Designing an antibody against a charged helical face of a phage tail protein

The site on this Campylobacterales phage tail protein is helical and crowded with charge. Glutamates and aspartates lie near lysines, with a few hydrophobic side chains among them, so an antibody Fv has to find packing surface without burying charges unpaired. All structures and binding effects here come from computation, with nothing measured.

Target sequence: MKKITINGKEVTVREPKVRDMRAVAHHASEEDKEVHLIANLTGMSVDEIDDLSVQDYKKLQKELHDFLA

Starting Fv: VH: EVQLVESGGGLVQPGGSLRLSCAASGFTFSRSLMSWVRQAPGKGLEWVANIDPKNGKTYYLDSLKGRFTISRDNAKNSLYLQMNSLRAEDTAVYYCARYDYSLFEEGEPWGQGTLVTVSS VL: DIQMTQSPSSLSASVGDRVTITCRASQGIDIDLAWYQQKPGKAPKLLLYAIDILLSGVPSRFSGSGSGTDFTLTISSLQPEDFATYYCQQLYSNPWTFGQGTKVEIK

Modelled complex:
């Protein structure tokens, strides 16, 4: 797991498992899959993620990208 | 597939006005920060304006403030740029751009552009 | 405003060469750095964002690195389709400024 700072607060990003990928597979778009995956890995709500700046969302994307690499 | 298609460009005289449109598809437009970027012939890229999806707050290149207005219509998945008091230096290709990509989405986050020519 | 300075402004290279383009920000921009490729008469194409994340479909010979104020785009083995102009852009604060561009030409 990784810890990063979002809006001045520490957020823990859990390493994704196959179960996490399957839990979001039913969403129609890659956008919805990704947002819900990040929500599950961080414990943030989708609303909290939707309220992030583009810059802060990219920090979460980068951690997810690094886990999947 | 993400798609952005600009329209509304053309030839206009100095002091004139134009309204550019951008039709979006393949992503959730209402959650997306949208931008206009321009490129004068033979020159580099220049950011023009942003519009925030949440609070609707707009930001402009300082030299364009008061002349250009960015707006959006989420029901129509459309972005607009109202350009007033046009000058020769506003001659450029104008691109519609999106910046909140997903890791595995396909399609281009920028459109193909629409040419605006300001000439007597 | 944050100024983005690319180096070099142009370069000549041969197919197979390793090409390195640098981009320097006038202040720290965290990870908010993107790279674009533009061919004549075409719209810019996004290559990388967040310093080093390749957009889907971008060849793996492209890579990004850097931190703080100094960033690098590398093409490990230049191909004929890579002759183009490359731009960096910071997305840390408005206005989201671009570098002046680097033209990569055939030698």
């Amino acid at each position: 797991m990784k810890k990063i700072t979002i809006n001045g607060k520490e957020v823990t990003v859990r390493e994704p498992k196959v179960r996490d990928m399957r839990a979001v597979a039913h969403h129609a778009s890659e956008e919805d899959k990704e947002v819900h995956l990040i929500a599950n890995l961080t414990g943030m709500s989708v609303d909290e993620i939707d309220d992030l700046s583009v810059q802060d969302y990219k920090k979460l994307q980068k951690e997810l990208h690094d886990f999947l690499a | 597939e993400v798609q952005l298609v600009e329209s509304g460009g053309g030839l206009v005289q100095p002091g004139g006005s134009l309204r550019l449109s951008c039709a979006a598809s393949g992503f959730t437009f209402s959650r997306s920060l949208m931008s206009w970027v321009r490129q004068a012939p033979g020159k580099g890229l220049e950011w023009v304006a942003n519009i925030d999806p949440k609070n609707g707050k707009t930001y402009y290149l300082d030299s364009l403030k008061g002349r250009f207005t960015i707006s959006r219509d989420n029901a129509k998945n459309s972005l607009y740029l109202q350009m007033n008091s046009l000058r020769a230096e506003d001659t450029a290709v104008y691109y519609c751009a999106r910046y909140d990509y997903s890791l595995f989405e396909e399609g281009e986050p920028w459109g193909q552009g629409t040419l605006v020519t300001v000439s007597s | 405003d944050i100024q983005m300075t690319q180096s070099p402004s142009s370069l000549s290279a041969s197919v197979g060469d390793r090409v390195t383009i640098t981009c320097r920000a006038s202040q720290g921009i965290d990870i908010d750095l993107a790279w674009y490729q533009q061919k004549p008469g075409k719209a810019p194409k996004l290559l990388l964002y967040a310093i080093d994340i390749l957009l889907s479909g971008v060849p793996s010979r492209f890579s990004g690195s850097g931190s703080g104020t100094d960033f690098t785009l590398t093409i490990s083995s230049l191909q004929p389709e890579d002759f183009a102009t490359y731009y960096c852009q910071q997305l840390y604060s408005n206005p989201w400024t671009f570098g002046q561009g680097t033209k990569v030409e055939i030698k």

Numbering is sequential along each chain. H: and L: mark the antibody's heavy and light chains, and residues without a prefix are the target's. Each mutant is built on the running best and compared with it.

The first mutant, H:Y99M with L:D30E and L:Y92H, is predicted to be tolerated, and the starting design stays. H:Met99 loses the tyrosine's backbone hydrogen bond to Lys58, while L:Glu30 keeps the salt bridge to Lys59 and L:His92 remains marginal. A new bridge from H:Arg98 to Glu31 may offset the loss.

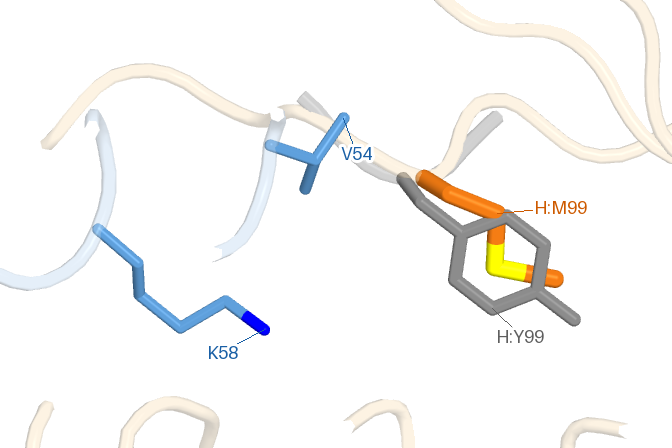
H:Y99M near Val54 and Lys58, with the old side chain in gray, the new in orange and target residues in blue. The close-ups each come from a single predicted structure, whose polar contacts are dashed; only those that persist from model to model count as bonds in the text.

Combining H:Y99F, H:S102V, H:E105L and L:N94D is inferior by the score. Of the original residues, only H:Tyr99 makes a firm contact, to Lys58. The mutant cannot be placed reliably on the target, so the cause is unclear.

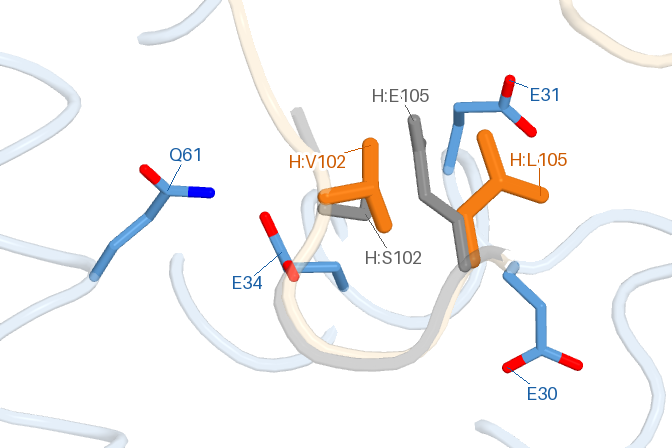
H:S102V and H:E105L with Glu30, Glu31, Glu34 and Gln61.

H:L103Y alone is predicted to be severely damaging. The leucine, in CDR-H3, packs against Glu34, Leu64 and His65 and hydrogen-bonds to Glu34 through the backbone. With tyrosine, no dependable binding mode emerges. Its larger, rigid ring probably does not fit this partly hydrophobic recess.

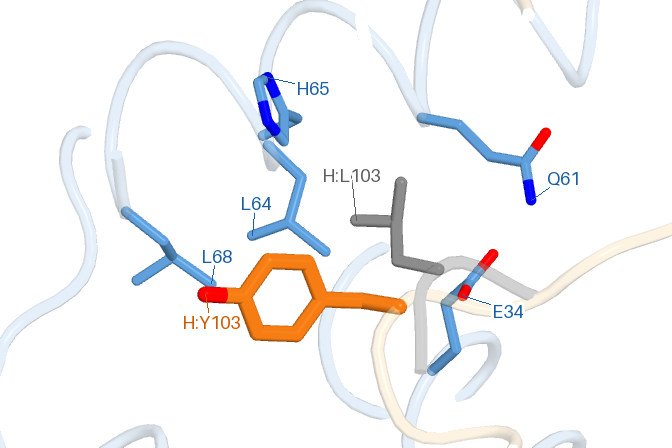
H:L103Y among Glu34, Gln61, Leu64, His65 and Leu68.

H:T28K, H:Y99V and L:L91F together are far inferior by the score, with an uncertain pose. The replaced residues hydrogen-bond to Glu31, Lys58 and Gln55 respectively. Altered side chains could disturb any of these bonds, even those involving backbone.

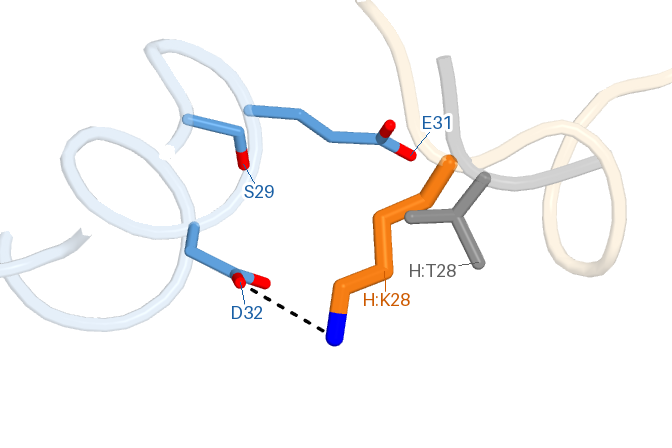
H:T28K beside Ser29, Glu31 and Asp32.

The single substitution L:D52Y is predicted to be advantageous and gives a new running best. In CDR-L2, the aspartate forms a salt bridge with Lys62. Tyrosine instead hydrogen-bonds to Lys62 and Asp66 and lies against both, as well as His65. That broader contact apparently outweighs losing the bridge and the backbone bond from L:Ala50 to Lys62.

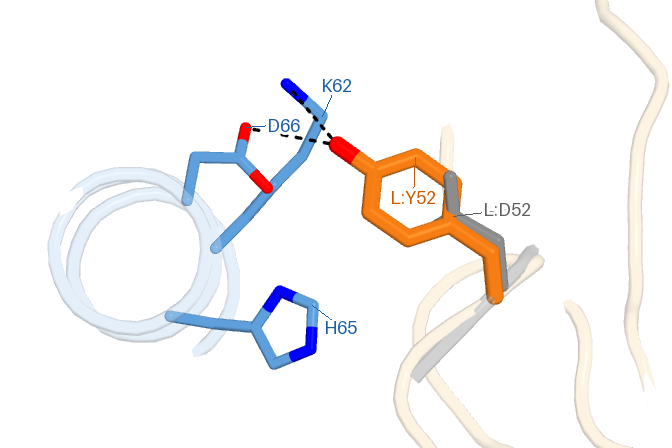
L:D52Y with Lys62, His65 and Asp66.

A mutant carrying H:F27W, H:L33I, L:I31H and L:Y52P is predicted to be very damaging, and its placement is unresolved. Proline cannot supply the tyrosine's hydroxyl or ring surface. However, the packing of L:Ile31 on Lys58, Lys59 and Lys62, and of H:Leu33 on Val54, is also at risk.

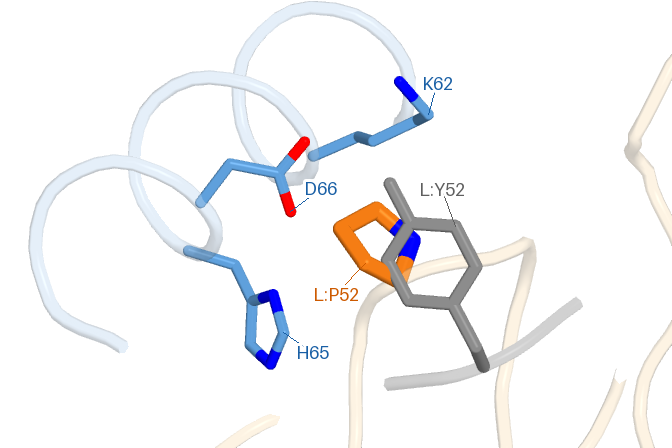
L:Y52P, overlaid on the earlier pose, near Lys62, His65 and Asp66.

H:R98K, H:Y101F, L:L91S and L:Y92L leave the score essentially unchanged and are not kept. H:Phe101 retains the backbone bond to Gln61 but stops packing on Lys58. L:Ser91 keeps its backbone bond to Gln55 and adds a hydrogen bond to Lys58. The other two positions contribute little contact either way, and gains and losses seem to cancel.

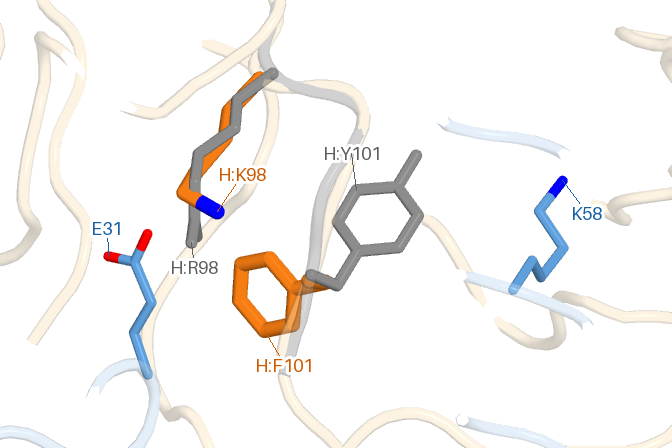
H:Y101F and H:R98K with Glu31 and Lys58.

With H:D100H, H:L103S, H:F104H and L:I53S, the design is much inferior by the score and has no trustworthy pose. Three hydrophobic residues turn polar, which probably sacrifices packing on Leu64, His65 and Leu68. Removing the acid at H:100 from near Glu31 does not rescue the combination.

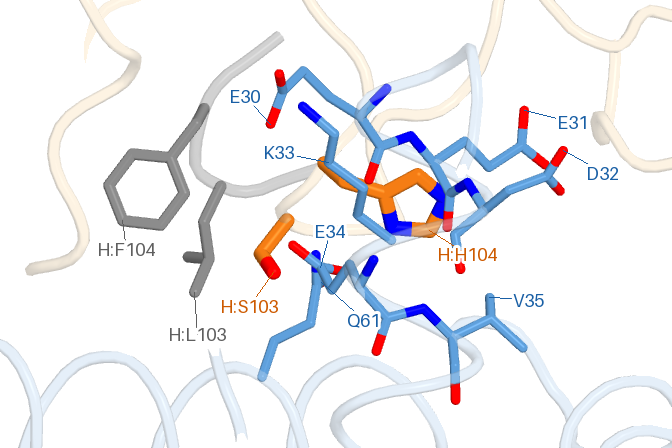
H:L103S and H:F104H, overlaid on the earlier pose, near Glu30, Glu34 and Gln61.

H:T28V plus H:L33F and H:F104Y is predicted to be strongly damaging, leaving the complex ill-defined. H:Thr28 bonds to Glu31, H:Leu33 rests on Val54, and H:Phe104 on Leu68. Extra bulk or a hydroxyl could upset the two hydrophobic contacts, but neither is tested separately.

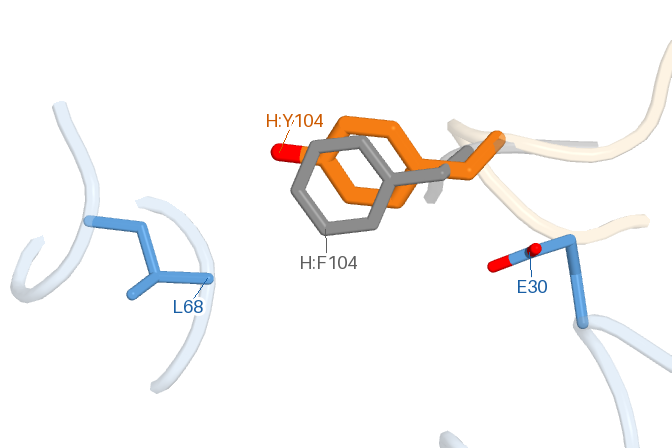
H:F104Y, overlaid on the earlier pose, with Glu30 and Leu68.

The set H:R98D, H:S102R, L:Y52T and L:L91K is far inferior by the score, with no reliable new contacts to inspect. Threonine gives up the ring at L:52. The set also risks repulsion, with an acid at H:98 near Glu31 and a lysine at L:91 near Lys58.

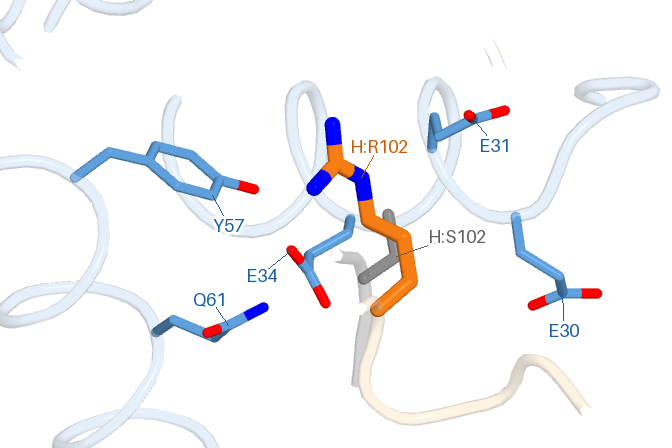
H:S102R among Glu30, Glu31, Glu34, Tyr57 and Gln61.

H:T28H, H:R31K, L:D32N and L:Y49T are predicted to be tolerated, leaving the running best in place. H:His28 adds packing and a hydrogen bond to Asp32, whereas H:Lys31 keeps only the Asp50 bridge, losing the arginine's links to Glu31 and Asp32. L:Asn32 still rests on Gln55, and L:Thr49 trades packing on Lys58 for a hydrogen bond. The exchange looks roughly even.

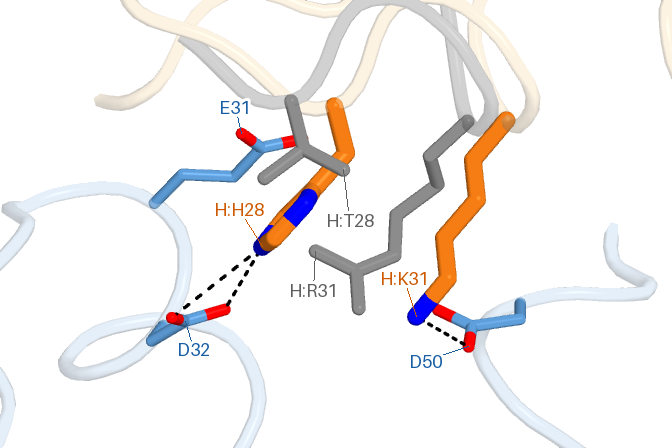
H:R31K and H:T28H facing Glu31, Asp32 and Asp50.

Shortening one side chain with L:I53V is inferior by the score. Valine still touches Lys62 and His65, so the contacts alone do not explain this. The isoleucine's extra carbon may fill the space more closely.

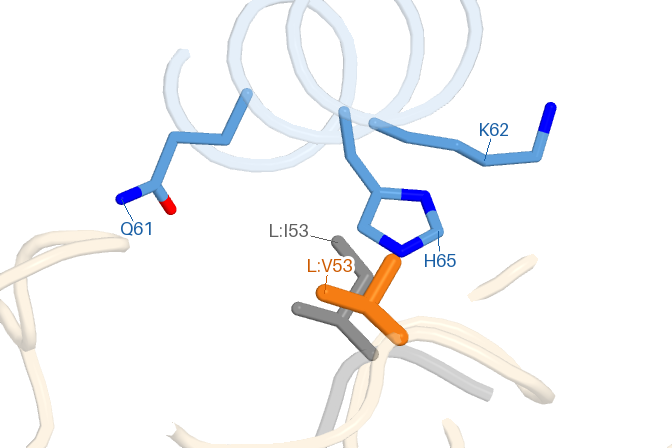
L:I53V next to Gln61, Lys62 and His65.

The prediction for H:T28H, H:R31Y, H:L33M and H:S102K is heavily damaging, with no convincing pose. Histidine at H:28 was tolerated in another combination. Tyrosine cannot make the salt bridges of H:Arg31, which makes it a suspect, although the changed packing at H:33 and the lysine at H:102 could also matter.

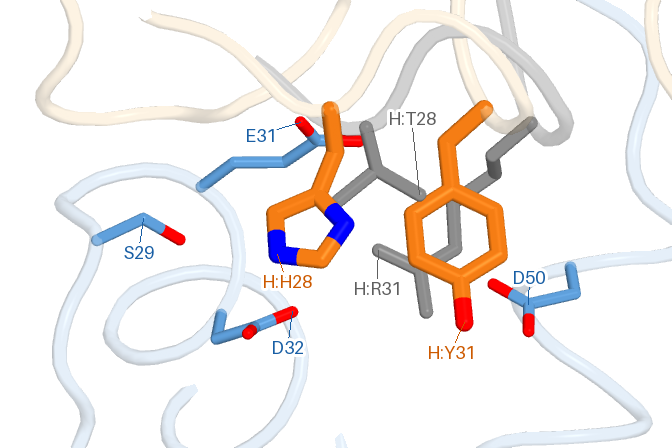
H:R31Y and H:T28H, overlaid on the earlier pose, near Glu31, Asp32 and Asp50.

H:T28R, H:Y101E, L:D30F and L:Y92H give a mutant that is greatly inferior by the score and cannot be positioned with confidence. It gives up both the H:101 ring against Lys58 and the L:30 acid paired with Lys59. Either loss may contribute, as may the arginine at H:28.

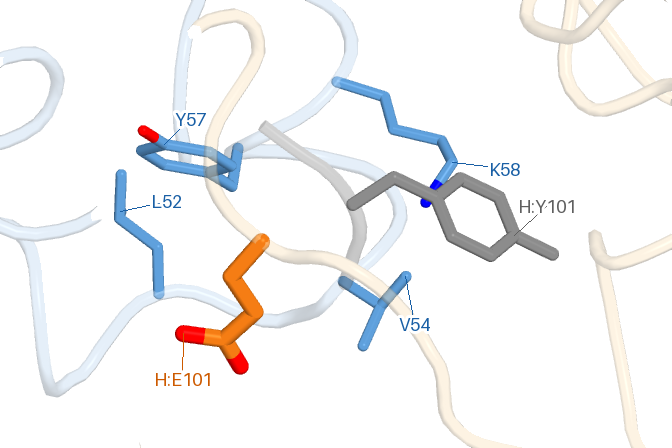
H:Y101E, overlaid on the earlier pose, with Leu52, Val54, Tyr57 and Lys58.

Together, H:S32T, H:S102V and L:L91D are superior by the score and become the running best. H:Val102 packs on Glu30 and Glu31, which serine only grazed. L:Asp91 keeps the backbone bond to Gln55 and adds a salt bridge to Lys58, as does the unchanged L:Asp32. H:Thr32 makes no stable contact, and Glu31 loses its links to H:Thr28 and H:Arg31. The new packing and charge pairing are both plausible causes, but valine also appeared in an inferior mutant, so its own effect is uncertain.

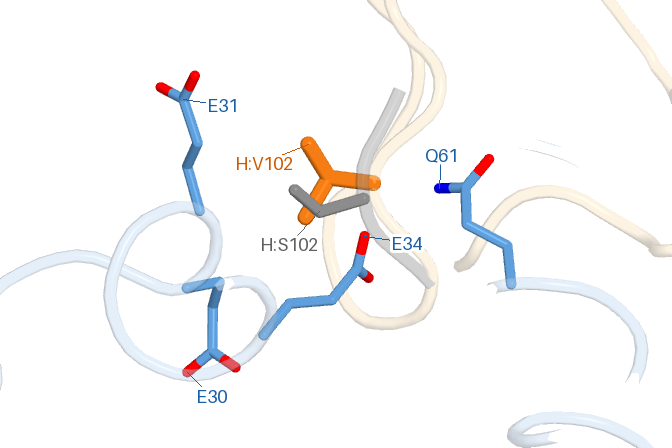
H:S102V with Glu30, Glu31, Glu34 and Gln61.

H:Y99F, H:F104S, H:E108D and L:Y52D are predicted to be highly damaging. L:Asp52 restores the Lys62 bridge but forfeits the tyrosine's contacts with His65 and Asp66. H:Ser104 no longer reaches Leu68, H:Phe99 only brushes Val54, and H:108 stays off the target. Lost packing is the likely explanation.

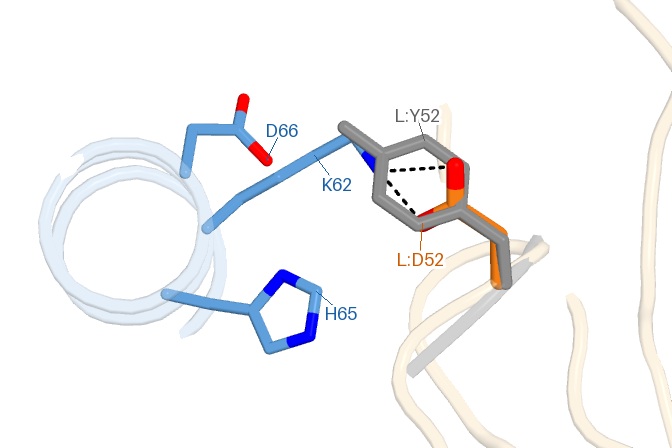
L:Y52D beside Lys62, His65 and Asp66.

Introducing H:Y99E, H:D100G, H:E108K and L:L55Q is predicted to be advantageous, and all four are kept. H:Glu99 and H:Gly100 only skim Val54, where H:Tyr99 had packed, and the other two make no lasting contact. H:Thr28 regains its backbone bond to Glu31, while L:Tyr49 loses Lys58 and Gln61. These contacts do not explain the gain, though glycine might let CDR-H3 settle differently.

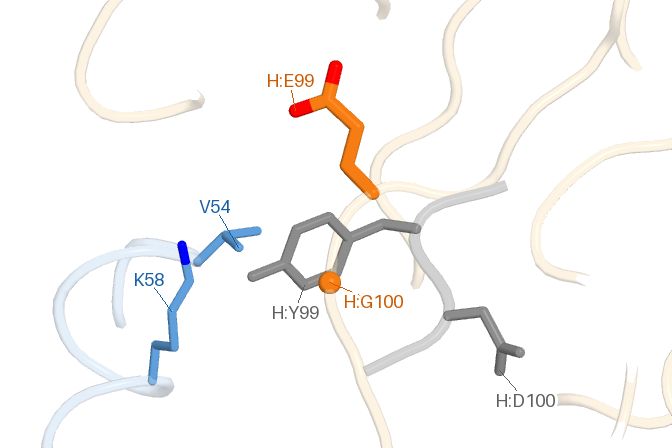
H:Y99E and H:D100G near Val54 and Lys58.

This mutant is the overall best, far superior to the start by the score and with a confidently modelled interface. It carries H:S32T, H:Y99E, H:D100G, H:S102V, H:E108K, L:D52Y, L:L55Q and L:L91D.

Final Fv: VH: EVQLVESGGGLVQPGGSLRLSCAASGFTFSRTLMSWVRQAPGKGLEWVANIDPKNGKTYYLDSLKGRFTISRDNAKNSLYLQMNSLRAEDTAVYYCAREGYVLFEEGKPWGQGTLVTVSS VL: DIQMTQSPSSLSASVGDRVTITCRASQGIDIDLAWYQQKPGKAPKLLLYAIYILQSGVPSRFSGSGSGTDFTLTISSLQPEDFATYYCQQDYSNPWTFGQGTKVEIK

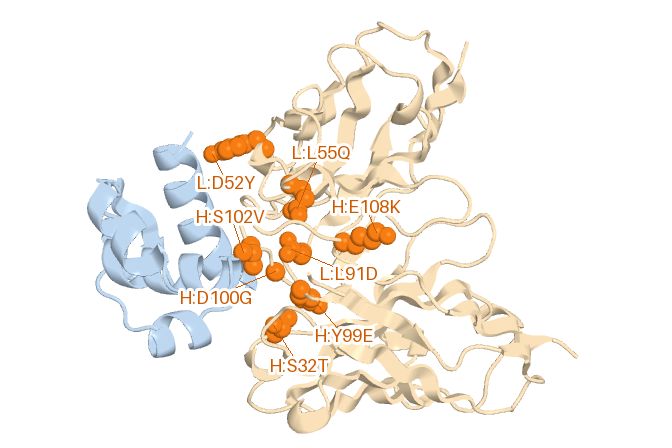
The final complex, with the target pale blue, the antibody pale orange and side chains that differ from the start as orange spheres.

For this target, the predictions favor close packing bordered by complementary charges. The clearest preferences, each from a single substitution, are leucine over tyrosine at H:103 against Glu34, Leu64 and His65, tyrosine over aspartate at L:52 across Lys62, His65 and Asp66, and isoleucine over valine at L:53.

With less direct support, they favor an aromatic at H:101 by Lys58, valine at H:102, phenylalanine at H:104 on Leu68, and isoleucine at L:31 along the lysines. Acids at L:30, L:32 and L:91 pair with Lys59 and Lys58. Basic residues at H:31 and H:54 meet Asp32, Asp50 and Asp51, while H:Thr28 holds Glu31 through a backbone bond.

They argue against a bulky ring at H:103 and a shorter side chain at L:53. More tentatively, avoid dropping the L:52 ring, making H:103 or H:104 polar, or stripping the charge from H:31 or L:30.